A nanobody against an HPr family phosphocarrier protein

The target is an HPr family phosphocarrier protein from unclassified Oscillospiraceae.

Target sequence: MEMKIRLATVQDAAMFVTKMENIAGDADLKLGSRTVDAKSLIGVLQLGVGQETVLDIHSDQEGERMKDVLKAYIV

Starting nanobody, numbered sequentially along the chain: QVQLVESGGGLVQAGGSLRLSCAASGYSISDFFVGWYRQAPGKERELVAGIIVDIDRAYYADSVKGRFTISRDNAKNTVYLQMNSLKPEDTAVYYCAAQRVYVNEFPYWGQGTQVTVSS

All structures here are computed, and the effect of each substitution is inferred from how a model rates the predicted interface, without any measurement.

We begin in the nanobody's CDR2 with p.Tyr59Phe, which is predicted to be deleterious. In the starting design, our reference, Tyr59 rests against Leu41 and Ile42 on a helix of the target. Phenylalanine keeps the ring and drops only the hydroxyl, which sounds reasonable beside such hydrophobic neighbors. Yet the model cannot place this variant with confidence, and the original contacts do not tell us why.

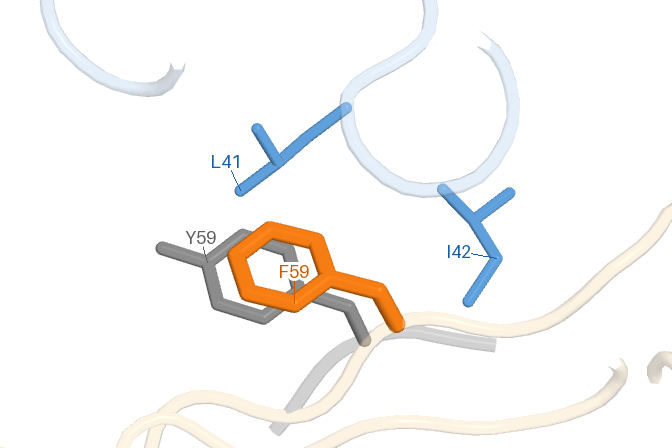
Here is p.Tyr59Phe beside target Leu41 and Ile42, with the old side chain in gray, the new one in orange and the target's residues in blue. Dashes in these pictures mark polar contacts in a single prediction; the description keeps to bonds found in a majority of the models.

In CDR3, p.Gln99Tyr ranks far lower than the reference. Gln99 lies against the target's Val10, and with tyrosine there the binding arrangement becomes uncertain. Glutamine is slender and flexible, so we might infer that a rigid ring is too bulky for this spot.

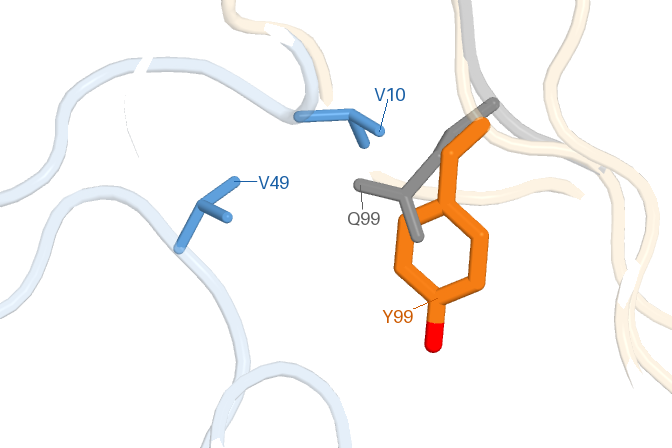
The p.Gln99Tyr variant is laid onto the reference pose, with target Val10 and Val49.

Moving to CDR1, p.Phe33Val is expected to give a much weaker binder. Phe33 touches both Val10 and Leu45, which belong to separate stretches of the target's sequence. Valine is also hydrophobic, but it is probably too short to span them, and no reliable complex emerges.

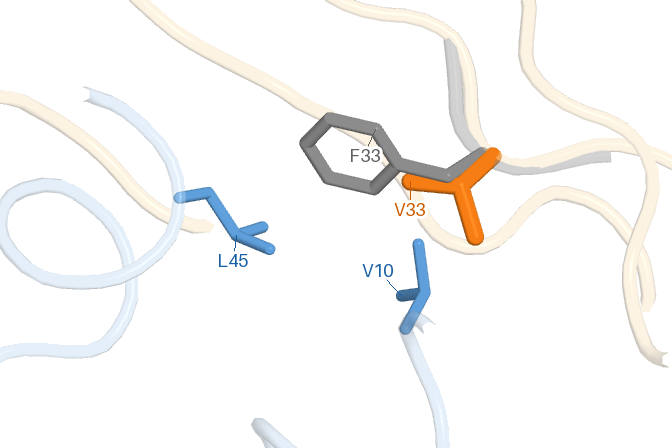
The p.Phe33Val variant is overlaid on the reference pose near target Val10 and Leu45.

Back in CDR2, p.Gly50Lys is far inferior by the score. Gly50 of the nanobody only grazes the target's Ile42, and the lysine variant has no dependable placement. Glycine's lack of a side chain may be what lets the target approach, whereas lysine brings both length and charge to a hydrophobic surface.

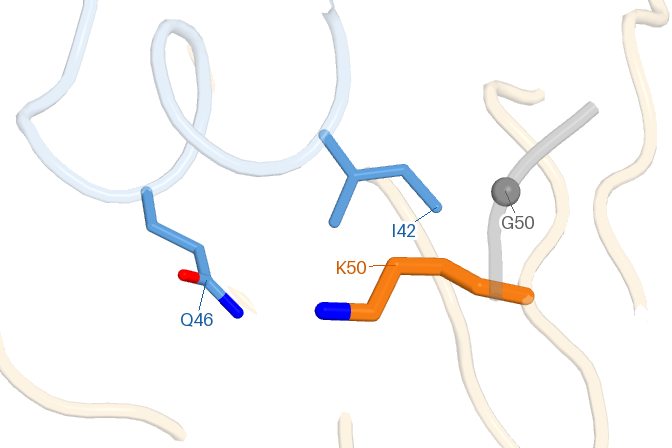
This close-up shows p.Gly50Lys with target Ile42 and Gln46.

The CDR3 substitution p.Tyr102Asn is predicted to be neutral. Tyr102 leans on the target's Gln11, while the smaller asparagine just brushes Thr9 and Gln11. The neighboring nanobody residue, Val101, also loses its packing against Gln11. Since the ranking hardly moves, close packing on this glutamine seems dispensable, at least in this variant. The reference keeps its tyrosine.

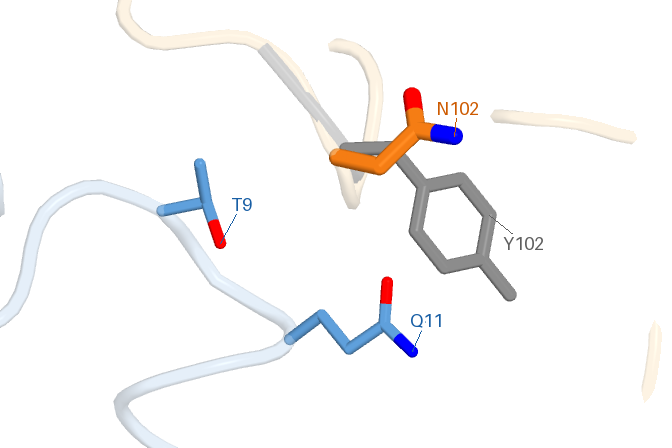
Target Thr9 and Gln11 are drawn beside p.Tyr102Asn.

With p.Phe33Asn, binding is predicted to weaken greatly. The ring that covered the target's Val10 and Leu45 gives way to a short polar amide, and the model no longer settles on a complex. Asparagine favors hydrogen-bonding partners, which those hydrocarbon side chains cannot supply, so it is plausibly a mismatch in both size and chemistry.

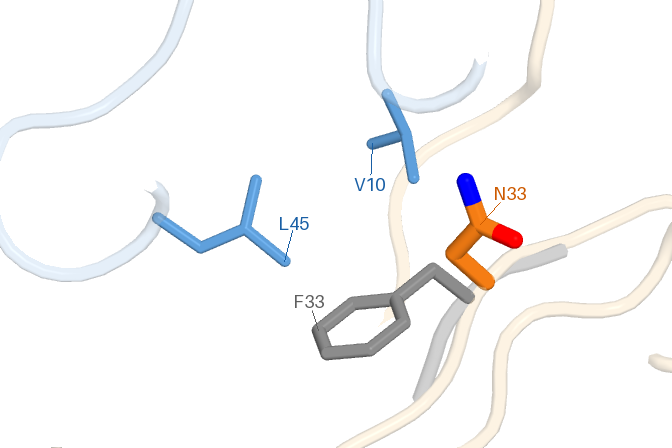
Superimposed on the reference pose, p.Phe33Asn appears with target Val10 and Leu45.

The variant p.Tyr59Trp ranks lower than the reference. Tryptophan offers more surface than tyrosine to the target's Leu41 and Ile42, but its predicted position is too uncertain for us to read contacts from it. Its fused rings may be awkward to fit against these branched side chains.

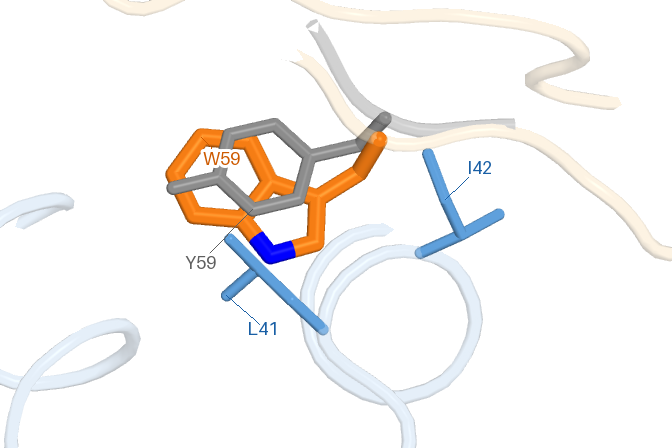
Here p.Tyr59Trp is seen next to target Leu41 and Ile42.

Putting tryptophan in CDR1, p.Phe33Trp, is predicted to be deleterious, though less severely than valine or asparagine. The contacts of Phe33 with target Val10 and Leu45 cannot be confirmed in the variant, whose docking is in doubt. Perhaps an aromatic side chain preserves part of the fit, while this one is larger than the site comfortably allows.

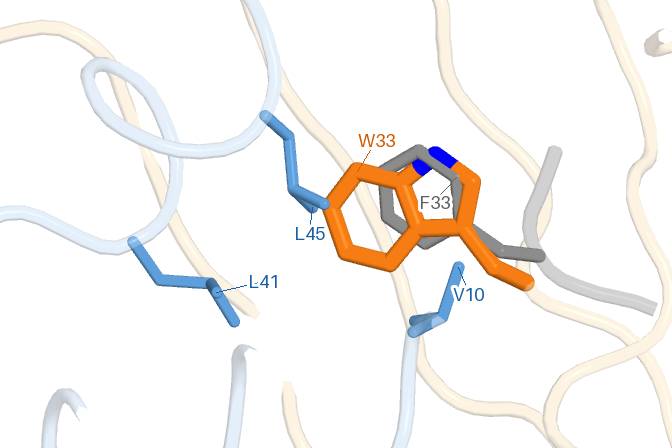
The view of p.Phe33Trp includes target Val10, Leu41 and Leu45.

Next, p.Gly50Arg is expected to be a far weaker binder. Where glycine made glancing contact with the target's Ile42, arginine introduces a long, positively charged side chain, and the complex becomes unreliable. This echoes the lysine result, although the pair cannot tell us whether bulk or charge is responsible.

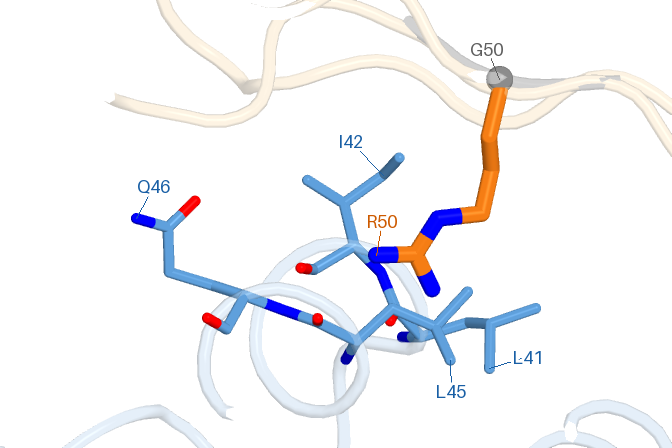
The p.Gly50Arg variant is set onto the reference pose among target Leu41, Ile42, Leu45 and Gln46.

In CDR3, p.Val101Arg is inferior by the score. Val101 forms backbone-to-backbone hydrogen bonds with the target's Val10 and Gln11, and also nestles against both residues. With arginine, the model is unsure where the nanobody sits. Arginine has the same backbone groups, so the likely trouble is its side chain: compact, branched valine favors an extended backbone and may help hold the loop in position for those bonds.

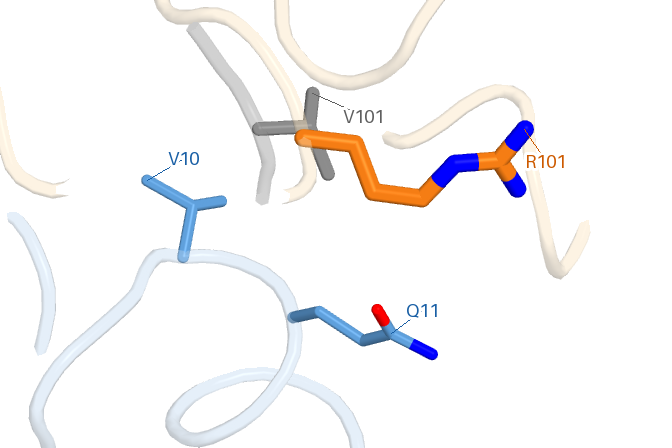
Target Val10 and Gln11 accompany p.Val101Arg in this close-up.

The conservative substitution p.Phe33Tyr is predicted to weaken binding. It adds only a hydroxyl to the ring that meets target Val10 and Leu45, yet confidence in the complex is lost. Burying a hydroxyl without a partner is costly, and there may be little room for it. As with tryptophan, the drop is smaller than with valine or asparagine.

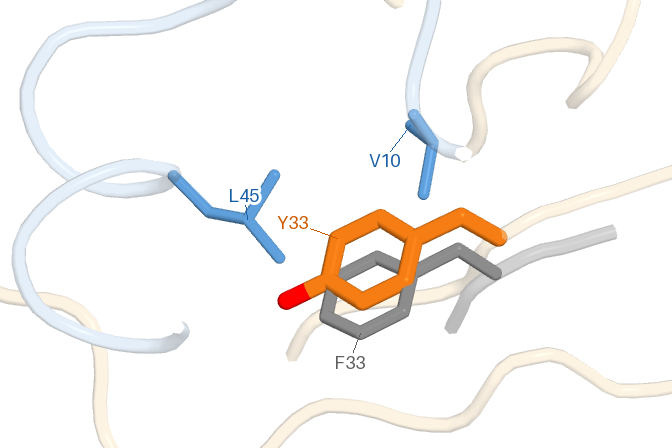
We see p.Phe33Tyr alongside target Val10 and Leu45.

Further along CDR3, p.Val103Leu ranks about level with the reference. Val103 skims the target's Ala8 and Thr9, and leucine skims only Thr9. The position appears to be peripheral, so exchanging one aliphatic side chain for another makes little difference. Valine stays.

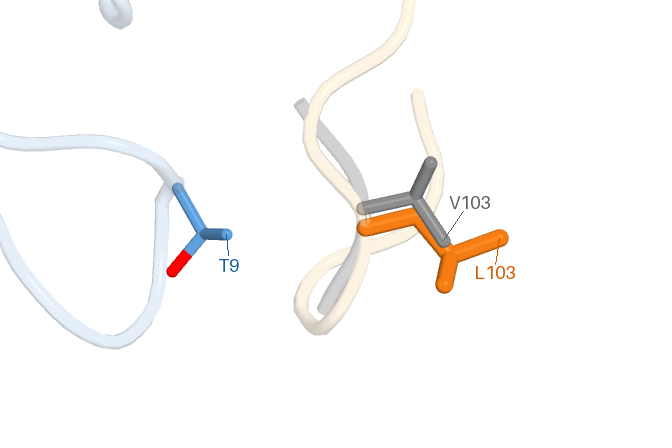
This view pairs p.Val103Leu with target Thr9.

At the same position, p.Val103His ranks lower. Valine's light contact with target Ala8 and Thr9 gives little warning of this, and the histidine variant provides no trustworthy structure to inspect. A polar ring might suit the CDR3 loop less well than valine or leucine, but the contacts leave the question open.

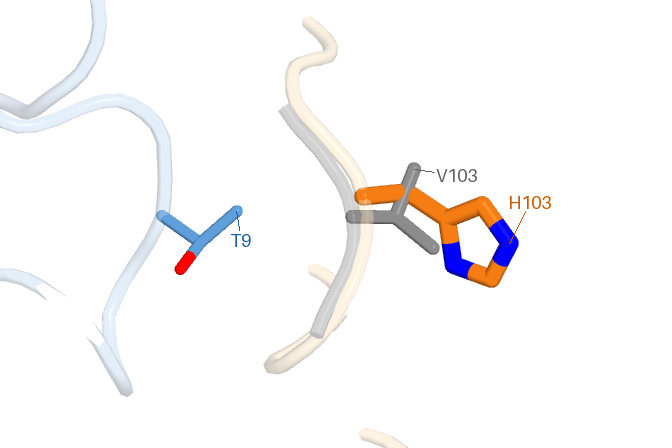
The substitution p.Val103His is drawn near target Thr9.

Returning to CDR1, p.Phe33Ile is predicted to be strongly deleterious. Isoleucine is very hydrophobic, yet it yields no convincing complex in place of the ring on target Val10 and Leu45. Valine, asparagine and isoleucine all cost more here than tyrosine or tryptophan. That pattern suggests that the reach and flat face of an aromatic ring matter, with phenylalanine the best fit.

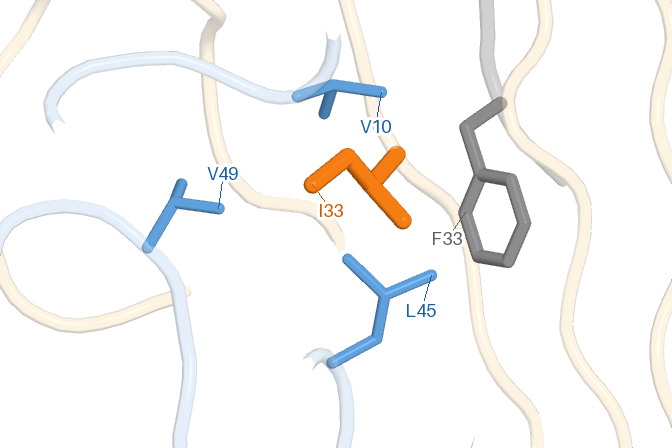
Target Val10, Leu45 and Val49 are shown around p.Phe33Ile.

The CDR3 substitution p.Asn104Glu is predicted to strengthen binding greatly. Asn104 lies against Ala8 in a loop of the target. Glutamate keeps that contact and adds a salt bridge to the target's Arg6. Being a carbon longer and negatively charged, it can reach and complement the arginine, which is the likely source of the gain. This variant becomes the reference, and Glu104 is carried forward.

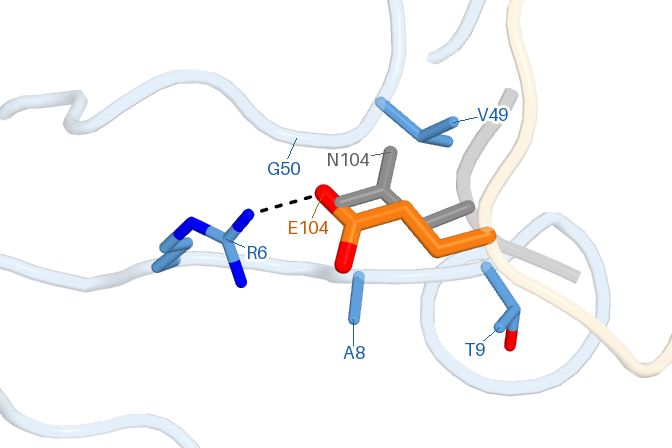
Here is p.Asn104Glu with target Arg6, Ala8, Thr9, Val49 and Gly50.

On this new background, p.Gln99Phe ranks far lower. Glutamine's contact with the target's Val10 gives way to an unresolved binding arrangement, as it did with tyrosine. Phenylalanine has no hydroxyl, so the shared feature is the ring. It seems that a hydrophobic neighbor does not guarantee room for an aromatic side chain.

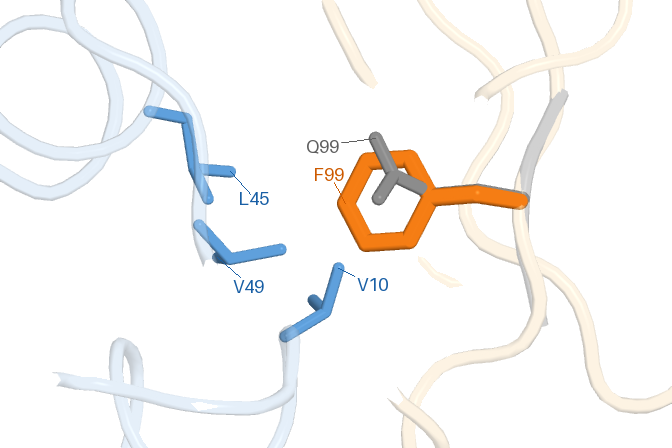
The p.Gln99Phe variant is laid over the reference pose, with target Val10, Leu45 and Val49.

In CDR2, p.Tyr59Leu is superior by the score. Leucine meets the same target residues as tyrosine, Leu41 and Ile42, so no new partner accounts for the improvement. A smaller, branched aliphatic side chain may mesh with them better than a ring does. That would fit the phenylalanine and tryptophan results, though those variants were made before Glu104 was present. The reference now carries both Leu59 and Glu104.

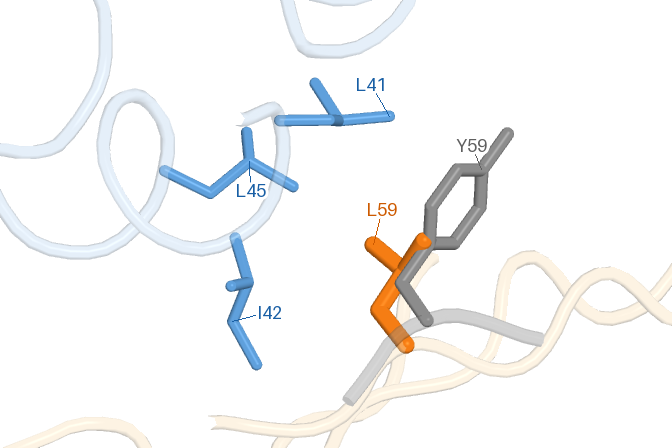
This close-up places p.Tyr59Leu with target Leu41, Ile42 and Leu45.

The variant p.Tyr102Phe is expected to be a much weaker binder than that reference. Tyr102 rests on the target's Gln11, and without its hydroxyl the model cannot position the nanobody reliably. Recall that asparagine was tolerated here, on the starting background. Tyrosine and asparagine both carry a polar group, so this position may need some polarity, although no specific hydrogen bond is there to support the idea.

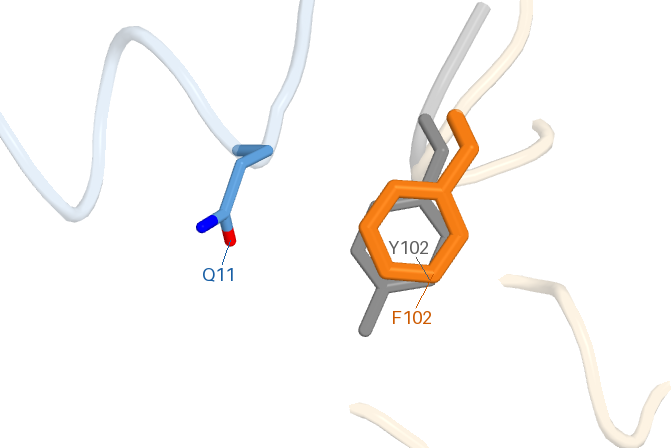
Overlaid on the reference pose, p.Tyr102Phe is shown with target Gln11.

Reversing the charge with p.Glu104Arg is far inferior by the score. Arginine still contacts the target's Ala8, and it even reaches the target's Gly50, resting against it and hydrogen bonding to its backbone. But the salt bridge is gone, and a positive charge now sits close to the target's Arg6. The added contacts apparently cannot make up for that. Across asparagine, glutamate and arginine, the outcomes follow charge, and the reference keeps Glu104.

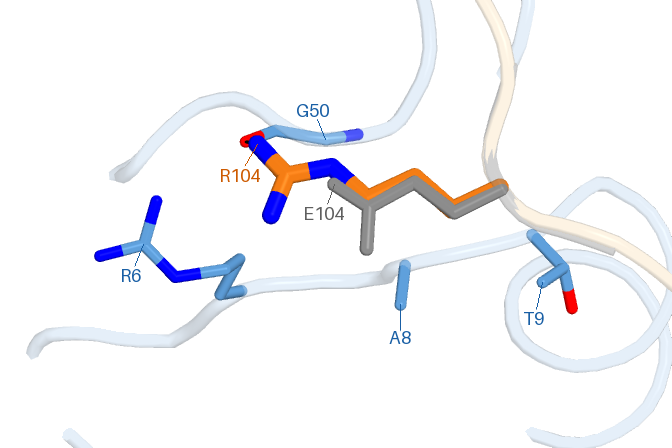
Target Arg6, Ala8, Thr9 and Gly50 are drawn with p.Glu104Arg.

The best design overall therefore combines p.Tyr59Leu and p.Asn104Glu. It ranks far higher than the starting nanobody, and its interface is predicted with confidence.

Final nanobody sequence: QVQLVESGGGLVQAGGSLRLSCAASGYSISDFFVGWYRQAPGKERELVAGIIVDIDRALYADSVKGRFTISRDNAKNTVYLQMNSLKPEDTAVYYCAAQRVYVEEFPYWGQGTQVTVSS

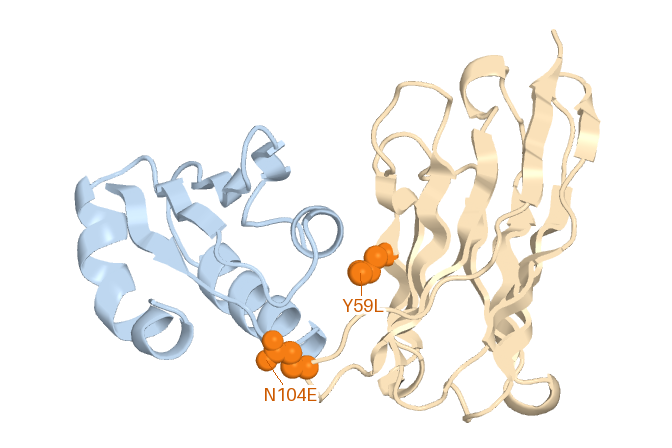
The whole final complex shows the target in pale blue and the nanobody in pale orange, with the side chains that differ from the start as orange spheres.

So what does this target want from a binder? The predictions favor well-fitted hydrophobic side chains over its Val10, Leu41, Ile42 and Leu45. In the nanobody, that means phenylalanine at position 33 to span Val10 and Leu45, and leucine at 59 against Leu41 and Ile42. The framework residue Leu47 also lies on target Ile42, Leu45 and Gln46, though it was never varied.

In CDR3, the predictions favor slender glutamine at 99 beside target Val10, and compact valine at 101, where the backbone pairs with target Val10 and Gln11. Position 102 appears to want a side chain with a polar group, and 103 accepts valine or leucine. The largest predicted gain comes from a negative charge at 104, facing the target's Arg6.

As for what to avoid, the predictions disfavor a positive charge near that arginine, long basic side chains at nanobody positions 50 and 101, aromatic rings at 99, and histidine at 103. They also disfavor every replacement tried for Phe33, and phenylalanine or tryptophan at 59. Even adding or removing a hydroxyl can be costly, as at 33 and 102, so on this surface a substitution that looks conservative still needs checking.